Mutations in a nanobody designed against a Bacillus PqqD family protein

The binder covers a surface of this Bacillus PqqD family protein where helices lie beside a strand. The helices present a hydrophobic patch bordered by charged and polar side chains, and the strand offers an exposed backbone edge.

Target sequence: MTKYIRNPFVNSRVINNKFYISNHKQGYELNEVSKEIWVLLKNPTSINDITHYIIEEFDGDKDEISKDIEDFIIQLHSKELVDKV

Starting nanobody, numbered sequentially along the chain: QVQLQESGGGLVQSGGSLRLSCAASRNVSKFRELGWYRQAPGNQRELVASIIRFGFKIYVDSVKGRFTISRDIAENTVYLQMNSLNPEDTAVYYCKGTLGTSGLIYDYWGKGTQVTVSS

Modelled complex:
């Protein structure tokens, strides 16, 4: 089962009560939900584990939410914010 | 077919503020990525700020802390609040939306709105 972990070289900061992460090219502001996902990714985490954590915070179809999470993690990987393990 | 329409551009003095709006013909929560690019004369079009799924917001370093991207699902609109503007922010600002998944991506662009910052 494919797992993802956040890139150890990505830095984080709180500026004016907003949570930011950054790499050498761009800055990223996370809201409460995306911050929760970021925290989960401190350890190797599967799409299924992320989905289980997030589904309780959303109304909607589990399969659609799982697809959206997978695509989101793929976007983070393409931006070098997370690694496959 | 997705339509994106920008508004809110104009002339502003250095240090001033503007708010850009982009009205979408489709639910803004369904976009894979929705946000703003800009192009100054003689330059390539560059990312300014965008929102991807789950409220993850992206900013280029030159605007971080000065610009804020947000969206209003009920109005199907994405906004760019631009504060502390300087002449280097002068550009045509484009709304860009991306639909689809990693297997098949569709990009949509607005026509652009001019932002001019005088010194």
């Amino acid at each position: 089962m494919t797992k993802y972990i956040r890139n150890p070289f990505v830095n984080s900061r709180v500026i004016n009560n907003k949570f930011y992460i950054s790499n050498h090219k761009q800055g990223y502001e996370l809201n409460e939900v995306s911050k929760e996902i970021w925290v989960l990714l401190k350890n190797p985490t599967s799409i299924n584990d992320i989905t289980h954590y997030i589904i309780e915070e959303f109304d909607g179809d589990k399969d659609e939410i799982s697809k959206d999470i997978e695509d989101f993690i793929i976007q983070l990987h393409s931006k070098e914010l997370v690694d496959k393990v | 077919q997705v339509q994106l329409q920008e508004s809110g551009g104009g002339l502003v003095q250095s240090g001033g503020s503007l708010r850009l709006s982009c009205a979408a013909s489709r639910n803004v929560s369904k976009f894979r990525e929705l946000g703003w690019y800009r192009q100054a004369p003689g330059n390539q079009r560059e990312l300014v700020a965008s929102i991807i799924r789950f409220g993850f917001k992206i900013y280029v370093d030159s605007v971080k802390g000065r610009f804020t991207i947000s969206r209003d699902i009920a109005e199907n609109t994405v906004y760019l609040q631009m504060n502390s503007l300087n002449p280097e922010d002068t550009a045509v600002y484009y709304c860009k939306g991306t639909l689809g998944t990693s297997g098949l991506i569709y990009d949509y662009w607005g026509k652009g709105t001019q932002v001019t910052v005088s010194s």

All structures and outcomes here are computed predictions, with no binding measured. Each variant is compared with the reference, the best design up to that point.

Initially, the nanobody's CDR2 does most of the touching. Its Phe54 and Phe56 rest on the hydrophobic patch, while Lys57 and Tyr59 pair with the strand backbone. Arg32 in CDR1 and Arg53 in CDR2 form salt bridges with target Asp71 and Asp68, respectively.

The variant with leucine in place of Arg53 is predicted to bind less tightly than the reference. Leucine cannot reproduce the salt bridge to target Asp68, which may account for the decline, although the variant has no reliable pose in which to check this.

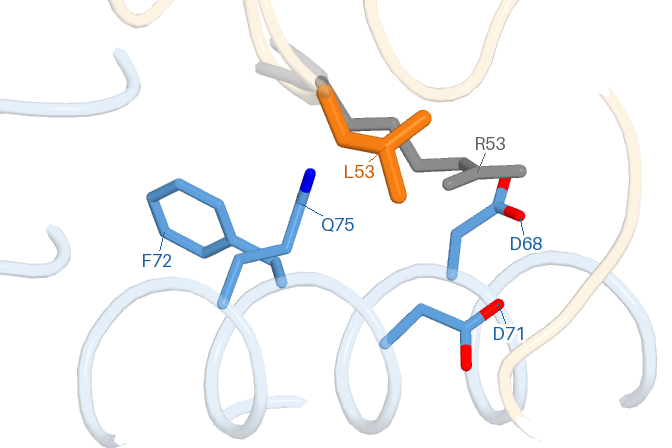
Leucine in place of Arg53 near target Asp68, Asp71, Phe72 and Gln75, with the old side chain gray, the new one orange and target residues blue. Each close-up shows one of several predicted models, with close polar atoms joined by dashes; the text goes by what most predictions agree on, which may be fewer bonds.

Against the reference, threonine in place of Tyr59 ranks far lower for predicted binding. Tyrosine makes a backbone hydrogen bond with target Gly27, and the variant's placement is uncertain. Threonine has the same backbone groups, so that contact alone does not explain the loss.

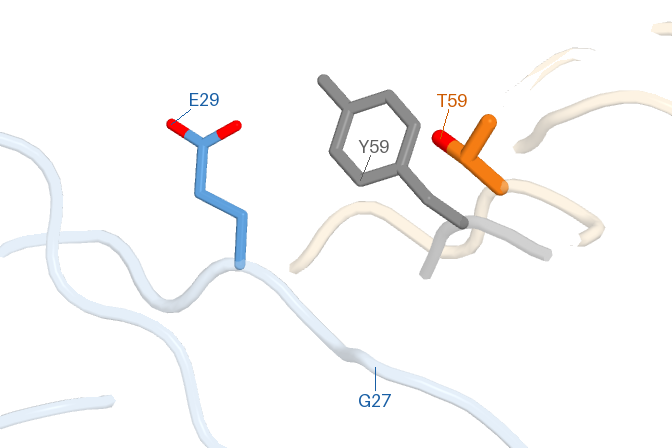
Threonine in place of Tyr59, with target Gly27 and Glu29.

With leucine in place of Ile52, in CDR2, the computed consequence for complex formation is a gain. The side chain stays against target Phe72 and trades Gln75 for Lys79. Elsewhere, binder Ile58 leaves target Lys79, Tyr59 loses its bond to target Gly27, and framework Lys64 leaves target Tyr20. Moving the branch point outward may ease packing, though the contacts show no obvious advantage. This variant becomes the reference.

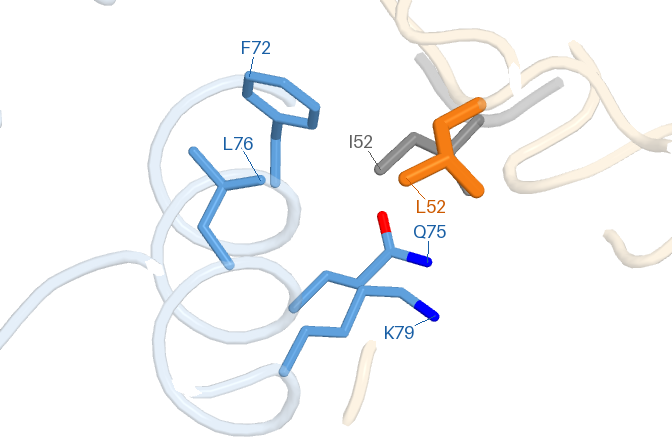
Leucine in place of Ile52, with target Phe72, Gln75, Leu76 and Lys79.

Introducing arginine in place of Tyr59 severely impairs modelled binding. In the reference, the tyrosine backbone now bonds to target Gln26, whereas the variant yields no trustworthy pose. A long, charged side chain may be poorly accommodated beside the strand.

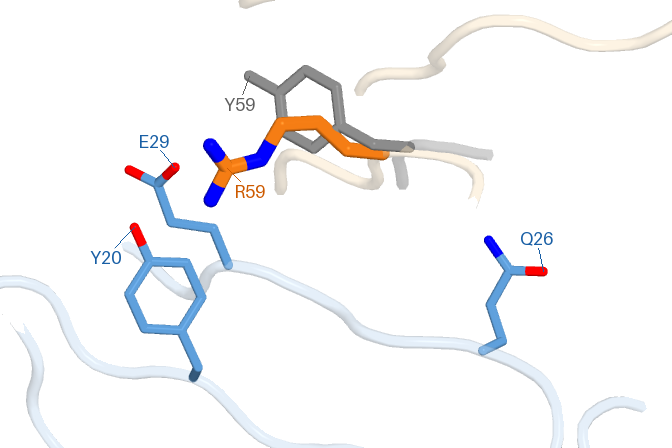
Arginine in place of Tyr59, overlaid on the earlier design's pose, with target Tyr20, Gln26 and Glu29.

Alanine in place of Gly100, in CDR3, makes the nanobody a poorer predicted binder. Both residues only graze target Asp71, but that aspartate loses its packing with binder Arg32, its salt bridge with Arg53 and its hydrogen bond from the Ser102 backbone. The added methyl group may restrict the loop and unsettle these neighbors.

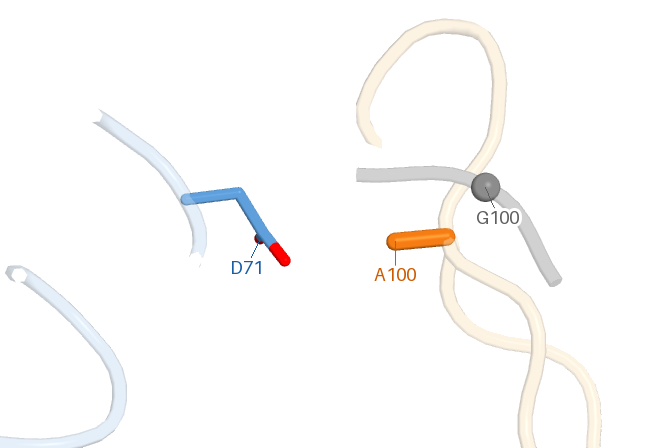
Alanine in place of Gly100, with target Asp71.

With tyrosine in place of Arg32, the nanobody is expected to bind far less strongly. Arginine lies against target Asp71 and Gln75 and pairs with the aspartate's charge. A neutral ring cannot make that salt bridge, a plausible cause, though no dependable complex emerges.

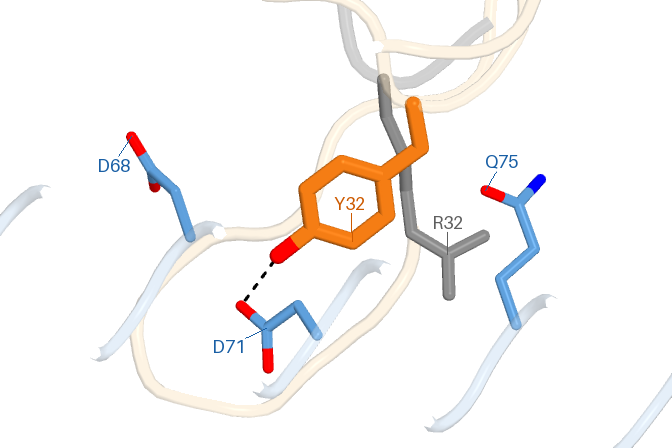
Tyrosine in place of Arg32, with target Asp68, Asp71 and Gln75.

The variant with aspartate in place of Phe56 is predicted to bind less tightly. Phenylalanine contacts target Ile21, Tyr28, Leu30, Ser34, Phe72 and Leu76. Aspartate retains packing only with Leu30, and hydrogen bonds to Ser34 and the Asn31 backbone. Binder Glu33 gains a salt bridge to target Lys79, but Arg32, Arg53 and Phe54 each lose some packing. The new polar contacts probably cannot repay the cost of putting a charge in a hydrophobic pocket.

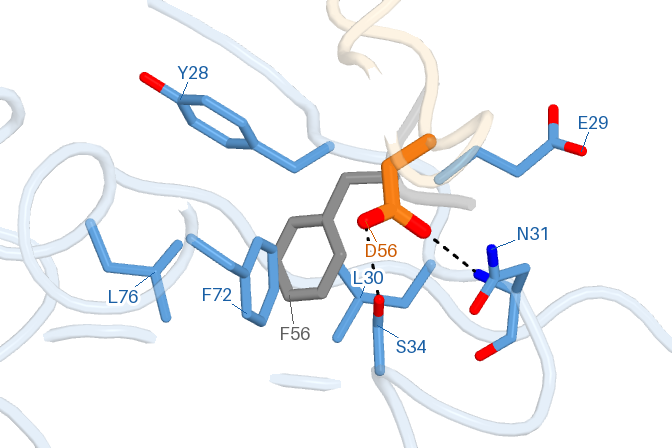
Aspartate in place of Phe56, with target Tyr28, Leu30, Asn31, Ser34, Phe72 and Leu76.

Threonine in place of Phe56 ranks about level with the reference for predicted binding. A hydrogen bond to target Ser34 replaces the ring's packing. Backbone bonds appear from binder Phe54 to target Asn31 and from Tyr59 to target Gly27, while Arg53 loses its salt bridge to Asp71. These changes may offset one another, and the reference keeps phenylalanine.

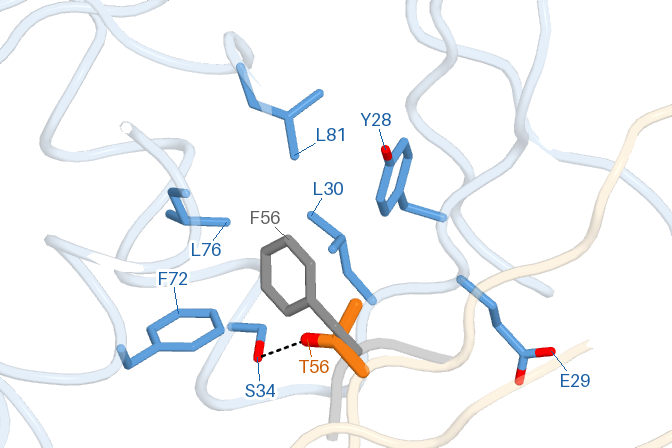
Threonine in place of Phe56, with target Tyr28, Leu30, Ser34, Phe72 and Leu76.

For leucine in place of Phe54, the computed consequence is a large loss of binding. The ring sits among target Ile37, Phe58, Asp68, Ile69 and Phe72, and its backbone bonds to Ser34. The variant cannot be placed with confidence, but leucine, though also hydrophobic, may be too small or wrongly shaped to fill this pocket.

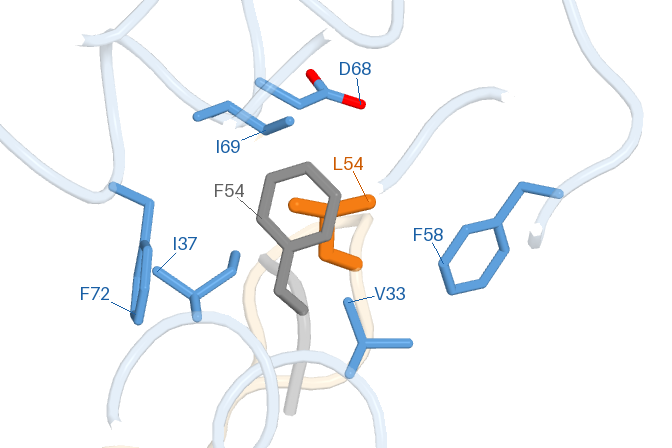
Leucine in place of Phe54, with target Val33, Ile37, Phe58, Asp68, Ile69 and Phe72.

Introducing valine in place of Phe56 boosts modelled binding. Valine keeps contact with target Tyr28, Leu30 and Phe72 while giving up Ile21, Ser34 and Leu76. The binder's Phe54 backbone gains a bond to target Asn31, as it does with aspartate and threonine. A smaller residue may let the loop settle, with valine alone among the three also preserving a nonpolar fit. The mutation joins Leu52 in the reference.

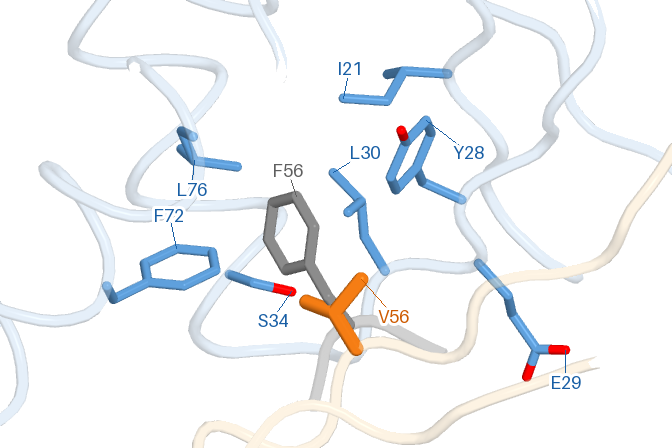
Valine in place of Phe56, with target Ile21, Tyr28, Leu30, Ser34, Phe72 and Leu76.

Tryptophan in place of Arg53 makes the nanobody a much poorer predicted binder. The arginine packs against target Asp68 and pairs with its charge, while the variant has no convincing pose. A rigid, bulky ring may fit badly here, in addition to removing the charge.

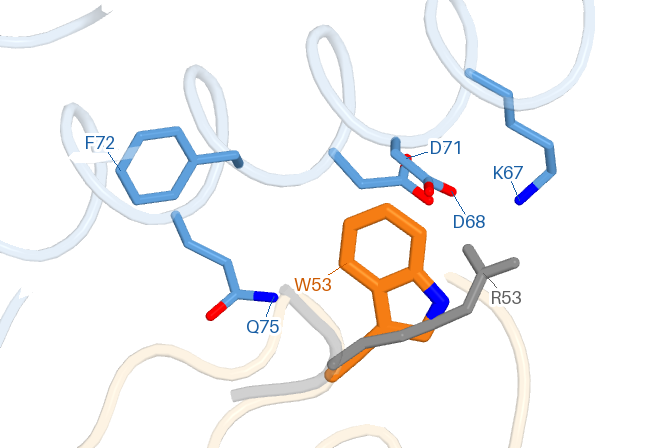
Tryptophan in place of Arg53, with target Lys67, Asp68, Asp71, Phe72 and Gln75.

With leucine in place of Tyr59, the nanobody is expected to bind more strongly. The backbone bond at this position, made with target Gly27 in the current reference, shifts to Gln26, and binder Ser102 gains packing against target Ile74. Leucine may support the local backbone better than threonine or arginine, but those were tested in earlier references and the contacts leave the reason open. Leu59 is carried forward.

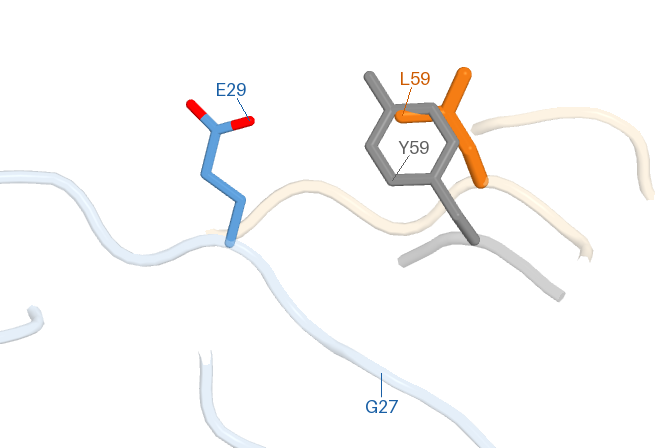
Leucine in place of Tyr59, with target Gly27 and Glu29.

The variant with glutamine in place of Arg32 is predicted to bind far less tightly. It keeps a backbone bond to target Gln75 but loses the salt bridge to Asp71 and the packing against both. Binder Phe54 also leaves target Ile37, and Ser102 leaves Ile74. Together with the tyrosine result, this suggests that the positive charge matters.

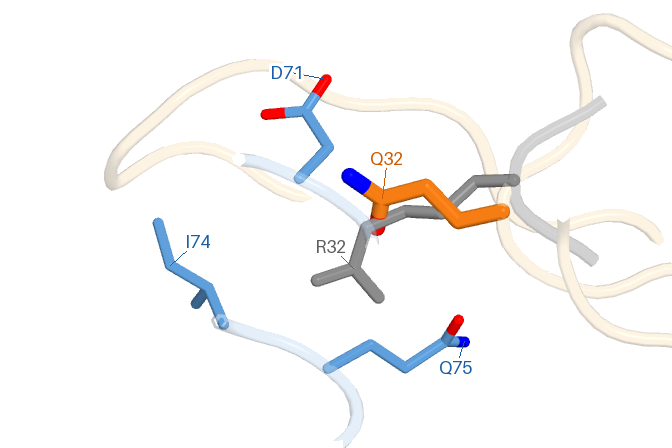
Glutamine in place of Arg32, with target Asp71, Ile74 and Gln75.

Leucine in place of the binder's Ile58 ranks far lower for predicted binding. Both isomers rest against target Gln26 and Tyr28. Binder Leu52 gains contact with Tyr28, but Leu59 loses its backbone bond to Gln26. Isoleucine's branching next to the backbone may steady this strand, although the contact changes are modest for so large an effect.

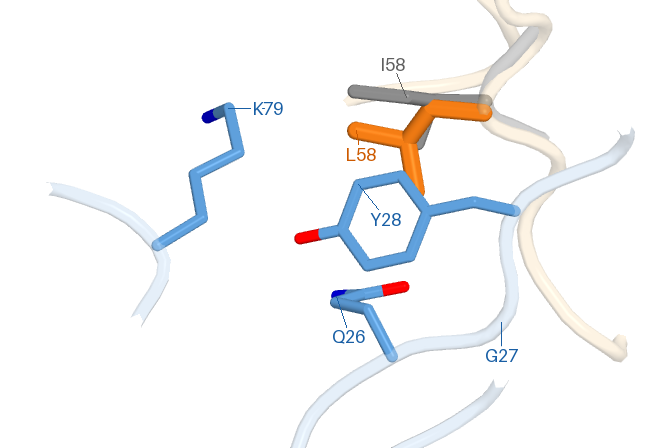
Leucine in place of Ile58, with target Gln26, Gly27, Tyr28 and Lys79.

For leucine in place of Arg53, now in a reference carrying Leu52, Val56 and Leu59, computed binding is about unchanged. Arginine's salt bridges to target Asp68 and Asp71 give way to a residue that packs against Asp71, Phe72 and Gln75 and bonds to Gln75 through its backbone. Binder Arg32 and Ser102 lose their hold on Asp71, while Leu52 gains target Tyr28 and Phe54 gains Val33. Added packing may compensate here, unlike in the starting design. Arg53 is retained.

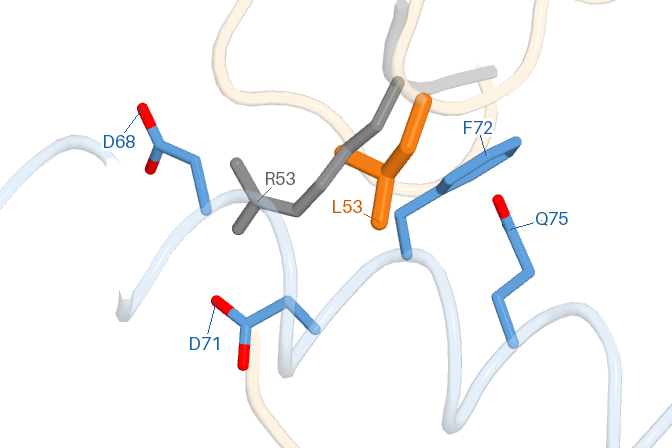
Leucine in place of Arg53, with target Asp68, Asp71, Phe72 and Gln75.

Introducing serine in place of Lys30, in CDR1, greatly impairs modelled binding. Lysine only brushes target Asp68, and serine makes no consistent contact. Binder Arg53 loses packing with target Asp71 and Phe72, and Phe54 exchanges target Phe58 for Val33, while a salt bridge appears between binder Glu33 and target Lys79. Lysine may contribute by attracting the acidic helix from a distance or by positioning nearby loops.

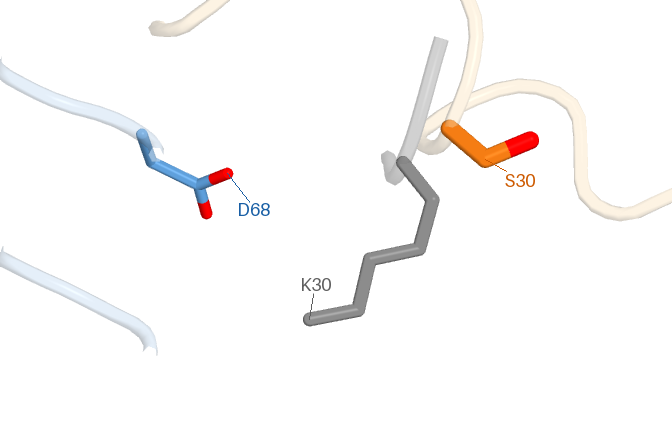
Serine in place of Lys30, with target Asp68.

Arginine in place of Ser102, in CDR3, leaves the nanobody a roughly equivalent predicted binder. Serine's backbone bond to target Asp71 and its packing against Ile74 are replaced by a glancing contact with Asp71, and binder Phe54 gains target Val33. The added charge forms no salt bridge, which may be why it brings no benefit. The reference keeps serine.

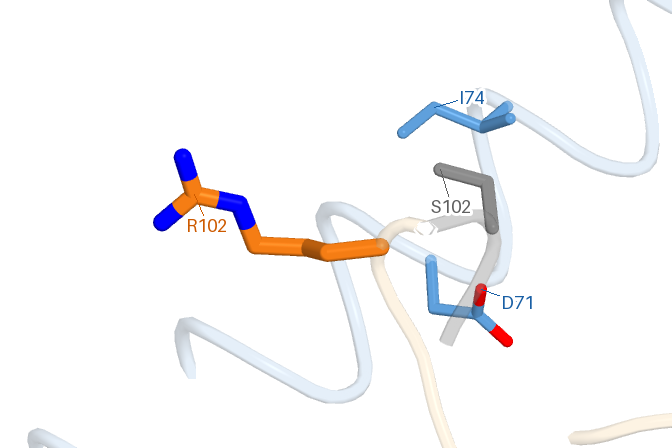
Arginine in place of Ser102, with target Asp71 and Ile74.

The best design overall carries Leu52, Val56 and Leu59, all in CDR2. It ranks far above the starting nanobody for predicted binding, and its interface is modelled with confidence.

Final sequence: QVQLQESGGGLVQSGGSLRLSCAASRNVSKFRELGWYRQAPGNQRELVASILRFGVKILVDSVKGRFTISRDIAENTVYLQMNSLNPEDTAVYYCKGTLGTSGLIYDYWGKGTQVTVSS

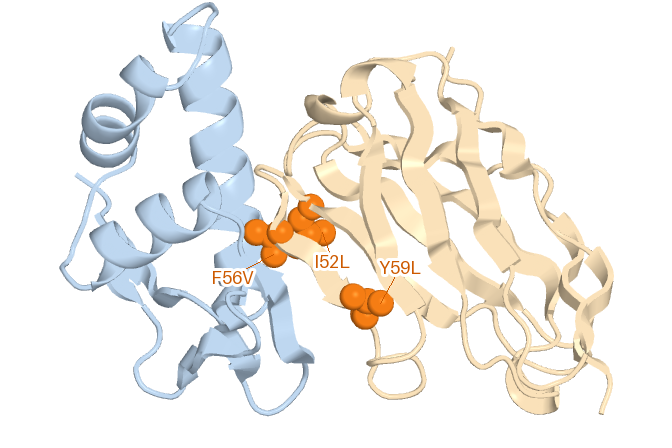
The final complex, with the target pale blue, the binder pale orange and the side chains that differ from the start as orange spheres.

On this target, the predictions favor a hydrophobic CDR2 with carefully matched side chains. Binder position 54 prefers phenylalanine to leucine in the pocket lined by target Ile37, Phe58, Ile69 and Phe72. Position 56 does best with a small nonpolar residue, valine, against target Tyr28, Leu30 and Phe72, and fares worse with a negative charge. Leucine is favored at 52, beside target Lys79. Along the target strand, where binder Lys57 pairs with Glu29, the preferences are isoleucine at 58 and leucine at 59, avoiding leucine at the former and threonine or arginine at the latter.

Facing target Asp68 and Asp71, the predictions favor keeping binder Arg32 and Lys30. Arginine also suits position 53, where leucine is tolerated only in the improved background and tryptophan is strongly disfavored. In CDR3, glycine is preferred to alanine at 100, and an extra positive charge at 102 offers no predicted gain.